# Engineering a nanobody against a STAS/SEC14 domain protein

The target was a STAS/SEC14 domain-containing protein from Alteromonadaceae. Its site spanned loops, helix ends and a strand, mixing hydrophobic and charged side chains.

Target sequence: MLAMTRNFSNSSISYKDGIITSTLHGIFNESSAEEYKEQLFELVMGLNKKPFALLADISQVEGATPEAFDIVKRIINRLPEMGLVAKAYVYHGPVIRGIIFQRIPELKRLGYLFFTDIDEARLWLLQEYKRKFHPV

Starting nanobody and first lead: DVQLVESGGGLVQAGGSLRLSCAASGFTLSSYNVYWGRQAPGKGREWVSGIYGPGGSTAYAKSVKGRFTISRDNAKNTLYLQMNNLKPEDTALYYCARARLIDGGNFYWGQGTQVTVSS

Here is the predicted structure of the unmutated complex.
């Protein structure tokens, strides 16, 4: 799988050179979060546990229900088992970041993974991934 | 203190075999994703193989699948890489690594063991 892009109602997922880019937008409920999870996991399972990195652009996310956050927690806990070796988040505004840390407190200590500029995040993520394994 | 110590490297002729070992201390191998990587001169570090968590599922880079076998001995807390049918392209410094399970964040790396395959 060399490169691909797929679009869904609240998300776009692309893959290139070991890096998955998820672009999320709007308001997530249980249904839309489940759709995202299913599509992300389908892509990741196709990698057959090869190492990958994730750039999650949540800068256009406007909100999420408690049920949607529960699904996001499952994603966060499962991806390392499937070969995730590096990740970065792109967000807009301190309110959204604060809500995420309130709902998923374990991410608070990982604040250094959060960026407000997608180009900075992508450059950092590529360097972090290369420190571990050179992308193919 | 988390420590990983690789051994078993050396000089071998093409077609030969070596078994690398990675002795782990300060953590339980089976609780983590652990990897073999390698770095040849002038190249970036390449993923070779991994063994994942308590379930112990394995994965291999295309360039080594069918020739290399990753395994672990939980009683000795030691990771292995059995390398068969070695090629000059396998010449590299071989490292083992431990990753945090949740975020794929900091890797703990050993110092490496050199494998040199002569033609």
């Amino acid at each position: 799988m060399l490169a691909m892009t797929r679009n869904f109602s609240n998300s776009s997922i692309s893959y290139k050179d070991g890096i998955i880019t998820s672009t999320l937008h709007g308001i997530f409920n249980e249904s839309s979060a489940e759709e995202y999870k299913e599509q992300l996991f389908e892509l990741v399972m196709g990698l057959n546990k090869k190492p990958f990195a994730l750039l999650a652009d949540i800068s256009q996310v406007e909100g999420a229900t408690p049920e949607a956050f529960d699904i996001v927690k499952r994603i966060i806990n499962r991806l390392p088992e499937m070969g995730l070796v590096a990740k970065a988040y792109v967000y807009h505004g301190p309110v959204i970041r604060g809500i995420i840390f309130q709902r998923i407190p374990e991410l608070k200590r990982l604040g250094y993974l959060f960026f407000t500029d997608i180009d900075e995040a992508r450059l950092w993520l590529l360097q972090e991934y290369k420190r571990k394994f050179h992308p193919v | 203190d988390v420590q990983l110590v690789e051994s078993g490297g050396g000089l071998v002729q093409a077609g030969g075999s070596l078994r690398l070992s990675c002795a782990a201390s300060g953590f339980t191998l089976s609780s983590y994703n652990v990897y073999w990587g390698r770095q040849a001169p002038g190249k970036g570090r390449e993923w070779v193989s991994g063994i994942y968590g308590p379930g112990g599922s394995t994965a291999y880079a295309k360039s080594v699948k069918g020739r290399f076998t990753i395994s672990r001995d939980n009683a000795k807390n030691t990771l292995y890489l059995q390398m068969n049918n070695l090629k000059p392209e396998d010449t590299a410094l071989y490292y083992c690594a431990r990753a945090r399970l949740i975020d794929g964040g900091n890797f703990y790396w050993g110092q490496g063991t050199q494998v040199t395959v002569s033609s």

Every structure and effect on binding described here came from calculation rather than experiment. Numbering is sequential, not by antibody convention, and "position" always refers to the nanobody.

## 1. Positions 52, 57 and 102

The first mutant changed Y to A at position 52, S to N at 57 and I to Y at 102. In CDR2, Y52 had packed against target K49 and hydrogen-bonded to its backbone, while S57 grazed that lysine. In CDR3, I102 had brushed target I76, P80 and K87.

Predicted binding was much weaker. No reliable pose emerged, perhaps partly because alanine could not cover the lysine.

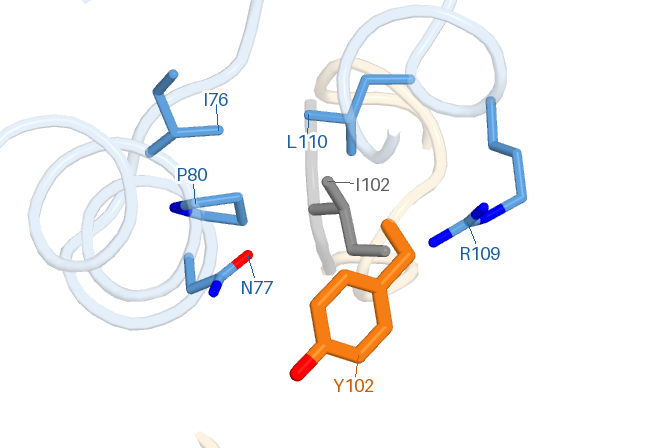
I to Y at position 102 (old side chain gray, new orange), with target I76, P80 and R109 in blue. Here and below, any dashes link polar atoms that lie close in one sampled model; the text goes by what most predictions agree on, which may be fewer bonds.

## 2. Positions 52, 100 and 103

Next came Y to F at position 52, R to K at 100 and D to E at 103. Y52 had contacted target K49 and D103 target L110, while R100 lacked a steady partner.

The calculation strongly disfavored these conservative mutations, leaving no dependable structure to explain why.

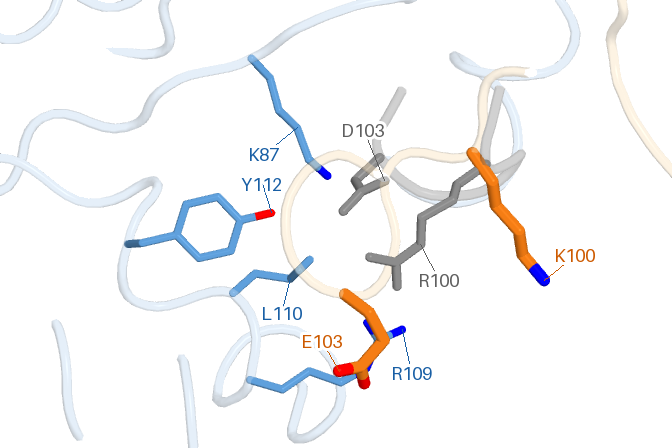
D to E at position 103 and R to K at 100, superimposed on the lead's pose, with target R109 and L110.

## 3. Positions 101, 102 and 107

This mutant combined L to V at position 101, I to R at 102 and F to I at 107. L101 and I102 had grazed target P80, whereas F107 lay against target V85, K132 and F133.

The modelled interaction got much weaker. Placement became uncertain, possibly because branched isoleucine fitted poorly where the ring had been.

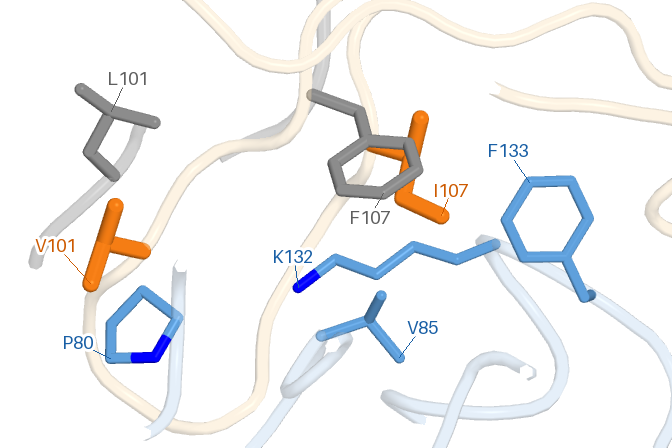
F to I at position 107 and L to V at 101, overlaid on the lead's pose, with target P80, V85 and F133.

## 4. Positions 52, 57 and 101

Y to Q at position 52 and S to Q at 57 altered neighbors of target K49, while L to F at 101 altered a light contact with target P80.

The set was predicted to be highly deleterious. No pose was convincing; polar glutamine may have replaced tyrosine's flat packing surface poorly.

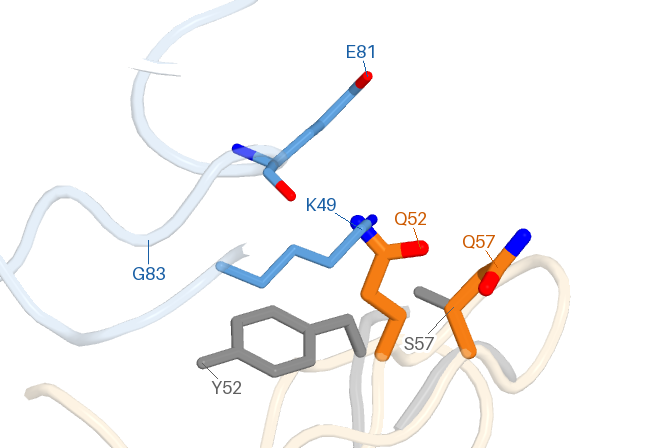
Y to Q at position 52 and S to Q at 57, placed on the lead's pose, with target K49 and E81.

## 5. Positions 99, 102 and 106

CDR3 received A to R at position 99, I to T at 102 and N to D at 106. Only I102 had touched the target, lightly, around P80.

Predicted binding was far weaker. The geometry was unresolved, but a long, charged arginine may have been difficult to accommodate.

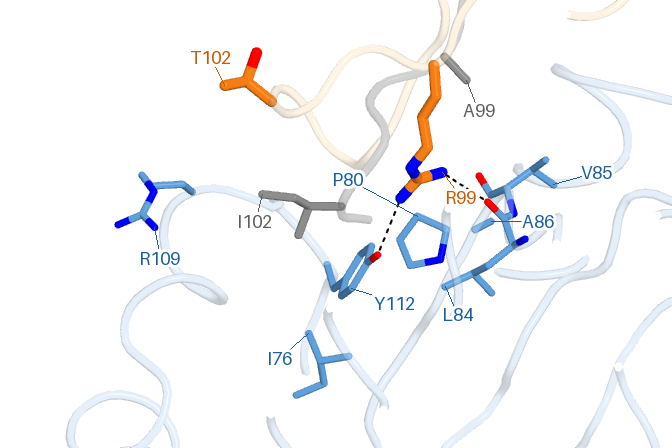
A to R at position 99 and I to T at 102, with target P80, V85 and R109.

## 6. Positions 52, 102 and 105

Y to F at position 52 accompanied I to S at 102 and G to L at 105. Y52 had engaged target K49, I102 had skimmed the surface, and the G105 backbone had hydrogen-bonded to target K132.

The modelled interaction got much stronger, and this mutant became the current lead. L105 kept the backbone bond and added packing against target P80, L84, V85 and A86. F52 stayed against target K49 without the hydrogen bond, and S102 grazed target R109. Covering the hydrophobic patch probably helped, although no mutation was tested alone.

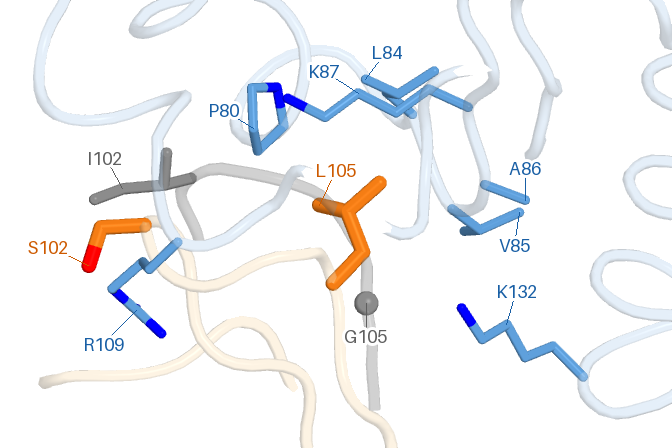
G to L at position 105 and I to S at 102, with target P80, L84, V85, A86 and R109.

## 7. Positions 99, 101 and 105

The mutations were A to L at position 99, L to V at 101 and L to G at 105. A99 had lacked a steady contact, L101 had rested on target P80, and L105 had covered the hydrophobic patch.

They were predicted to destabilize the complex severely. No clear pose remained, plausibly because glycine uncovered the patch.

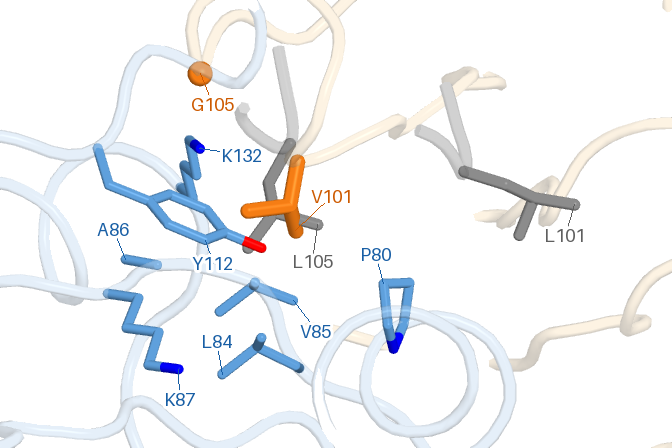
L to G at position 105 and L to V at 101, with target P80, L84 and V85.

## 8. Positions 34, 53 and 101

V to N at position 34 and G to V at 53 replaced residues without steady contacts, while L to V at 101 shortened one lying on target P80.

Predicted binding was stronger, and all three were carried forward. V101 retained its contact, V53 brushed target E81, and N34 found no partner. Nearby, P54 now packed against target E81 and L105 against target K87, suggesting that the loops had settled differently.

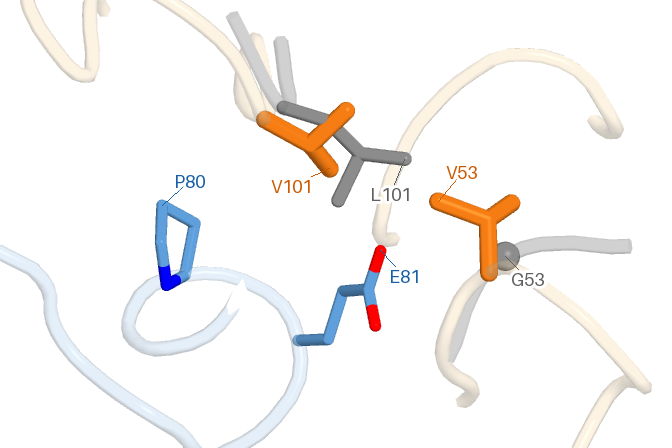
L to V at position 101 and G to V at 53, with target P80 and E81.

## 9. Positions 35, 57 and 104

This mutant carried Y to P at position 35, S to G at 57 and G to P at 104. Y35 had packed against target F133, S57 had hydrogen-bonded to target K49, and G104 had skimmed target L110, Y112 and K132.

It was heavily disfavored by the calculation and could not be placed reliably. The prolines may have distorted the backbone.

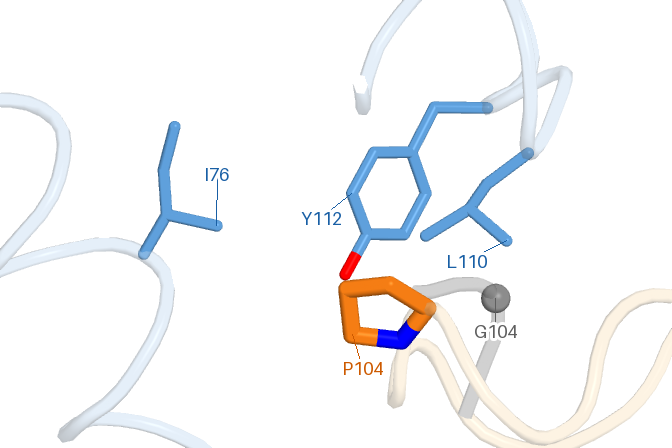
G to P at position 104, with target I76, L110 and Y112.

## 10. Positions 52, 54 and 57

F to Y at position 52 joined P to R at 54 and S to E at 57. F52 and S57 had contacted target K49, and P54 target E81.

The modelled interaction got weaker. Yet R54 formed a salt bridge with target E81, E57 formed one with target K49, and Y52 regained its hydrogen bond. These contacts did not explain the loss, though exposed ion pairs often fail to repay the cost of shedding water.

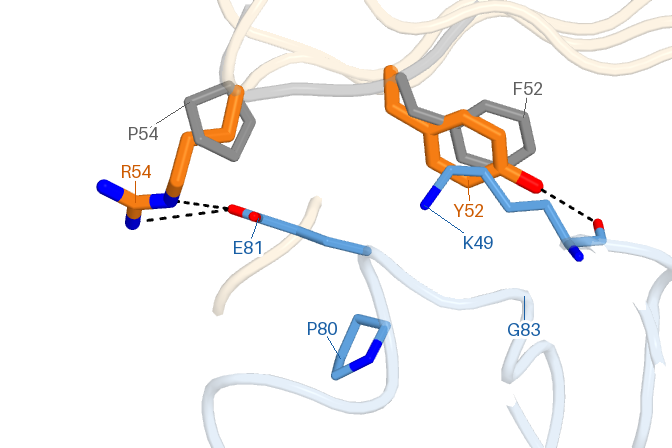
F to Y at position 52 and P to R at 54, with target K49 and E81.

## 11. Positions 52, 103 and 107

Here F to M at position 52 came with D to R at 103 and F to G at 107. F52 had covered target K49, D103 had formed a salt bridge with target R109, and F107 had met target V85, K132 and F133.

Predicted binding was much weaker. Without a trustworthy pose, charge repulsion at position 103 and lost packing at 107 remained only plausible explanations.

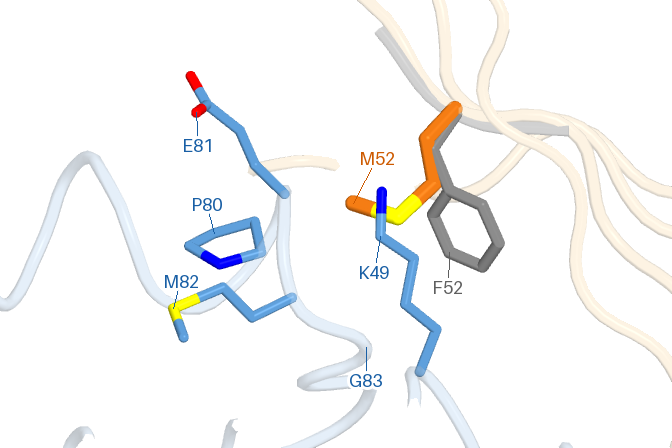
F to M at position 52, superimposed on the lead's pose, with target K49 and E81.

## 12. Positions 54, 103 and 105

P to G at position 54, D to E at 103 and L to F at 105 altered contacts with target E81, R109 and the hydrophobic patch, respectively.

The combination was predicted to be strongly deleterious. Its arrangement was uncertain, but phenylalanine may have been too bulky for leucine's place.

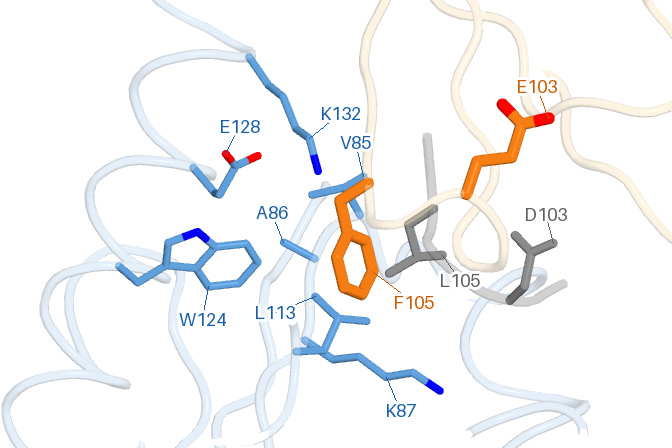
L to F at position 105 and D to E at 103, with target V85, K87 and K132.

## 13. Positions 54, 57 and 59

CDR2 received P to Y at position 54, S to Y at 57 and A to Y at 59. P54 had touched target E81 and S57 target K49, while A59 grazed target N48 and K49.

The modelled interaction got far weaker. No settled pose emerged, perhaps because the large rings crowded the interface.

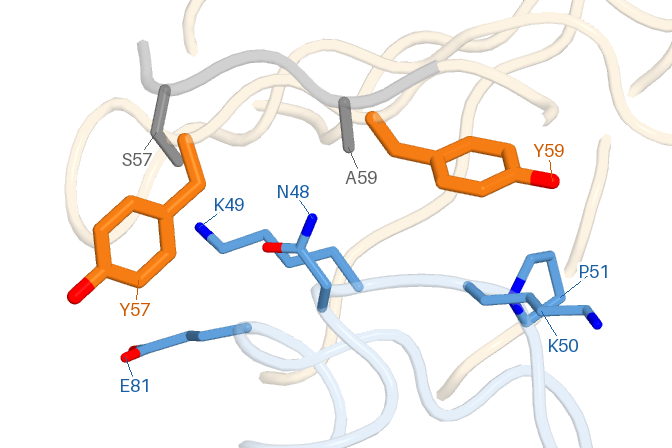
A to Y at position 59 and S to Y at 57, overlaid on the lead's pose, with target N48 and K49.

## 14. Positions 53, 105 and 107

This mutant introduced V to E at position 53, L to F at 105 and F to Q at 107. V53 had brushed target E81, while L105 and F107 packed around target V85.

The calculation sharply disfavored it and gave no reliable geometry. Repulsion from target E81 or disrupted hydrophobic packing could have contributed.

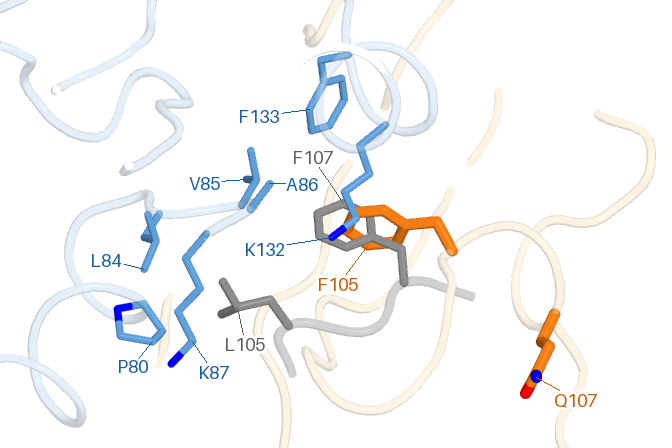
L to F at position 105 and F to Q at 107, placed on the lead's pose, with target V85, K132 and F133.

## 15. Positions 52, 59 and 107

F to M at position 52 and A to Q at 59 changed neighbors of target K49. F to M at 107 replaced the ring against target V85, K132 and F133.

Together they were predicted to destabilize the complex greatly. No dependable contacts remained to interpret, although every mutant lacking a ring at position 52 had fared similarly.

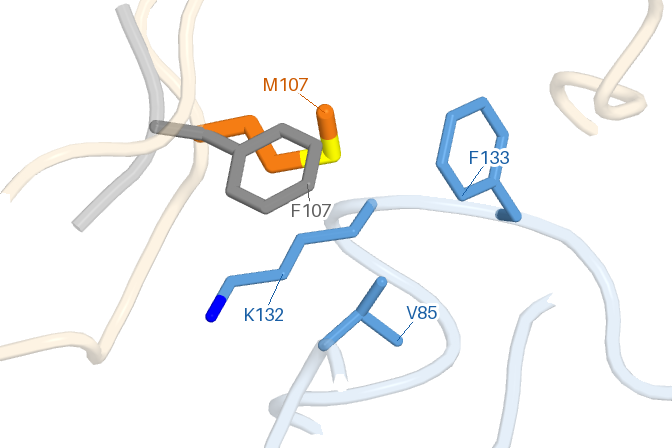
F to M at position 107, superimposed on the lead's pose, with target V85, K132 and F133.

## 16. Positions 33, 57 and 103

N to R at position 33 accompanied S to T at 57 and D to G at 103. N33 had hydrogen-bonded to the target's P80 backbone and S57 to target K49, while D103 paired with target R109.

Predicted binding was weaker. R33 bonded to the backbone of target P80 and L84, and F52 and V53 gained contacts with target E81 as P54 lost its own. T57 merely packed against target K49, and G103 could form no salt bridge. The lost polar contacts may have outweighed the gains.

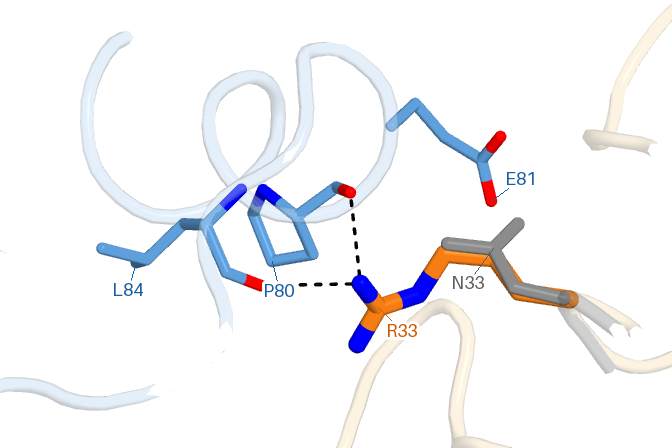
N to R at position 33, with target P80, E81 and L84.

## 17. Positions 54, 99 and 107

The mutations were P to V at position 54, A to L at 99 and F to M at 107. P54 had contacted target E81 and F107 target V85, K132 and F133, while A99 lacked a steady partner.

They were predicted to be beneficial and entered the current lead. L99 took over packing against target V85, while M107 retained target K132 and F133. The V53 and V54 backbones hydrogen-bonded to target E81, against which F52 and V54 packed. Replacing proline frees a backbone NH, which may have helped alongside the repacking.

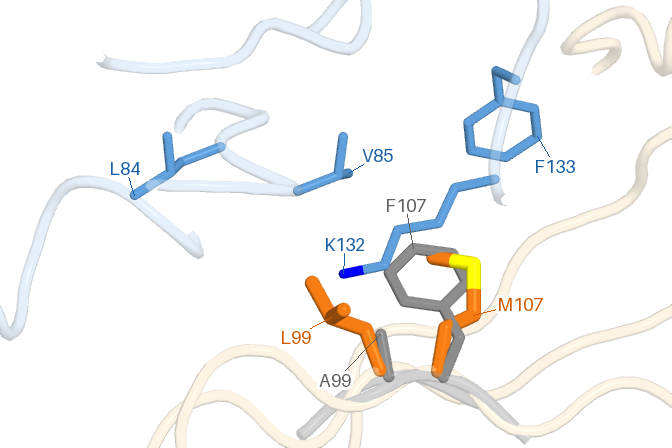
F to M at position 107 and A to L at 99, with target V85, K132 and F133.

## What the target wants from a binder

Mutant 17 was the best design, with predicted binding much stronger than at the start.

Final sequence: DVQLVESGGGLVQAGGSLRLSCAASGFTLSSYNNYWGRQAPGKGREWVSGIFVVGGSTAYAKSVKGRFTISRDNAKNTLYLQMNNLKPEDTALYYCARLRVSDGLNMYWGQGTQVTVSS

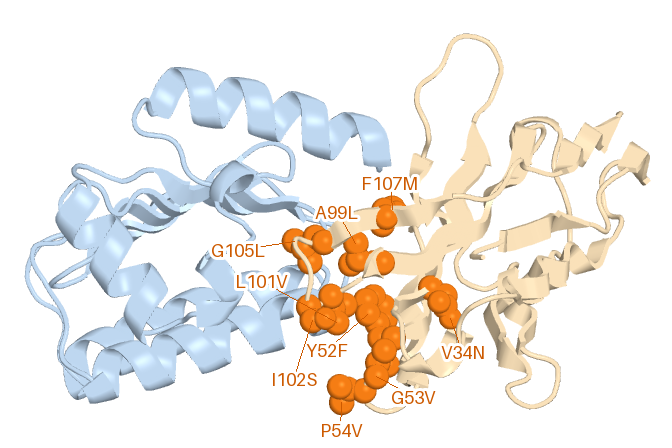
The final complex, with the target pale blue, the nanobody pale orange and side chains differing from the start as orange spheres.

Because mutations came in groups, preferences at single positions remained inferences. The predictions favored nonaromatic hydrophobic side chains in CDR3: L105 across target P80 and L84 to K87, supported by L99, V101 and M107. Nanobody Y35, W47 and W109 packed around target F133, and the R45 backbone bonded to target H134.

Around target K49 and E81, the calculation favored phenylalanine at position 52, backbone hydrogen bonds from 53 and 54, and small residues at 57 and 59. The preferred design also kept N33 bonded to target P80 and D103 paired with target R109.

The predictions disfavored combinations that removed the ring at position 52, put glycine or phenylalanine at 105, replaced the aspartate at 103, introduced prolines at 35 and 104, or loaded CDR2 with extra charges or bulky rings.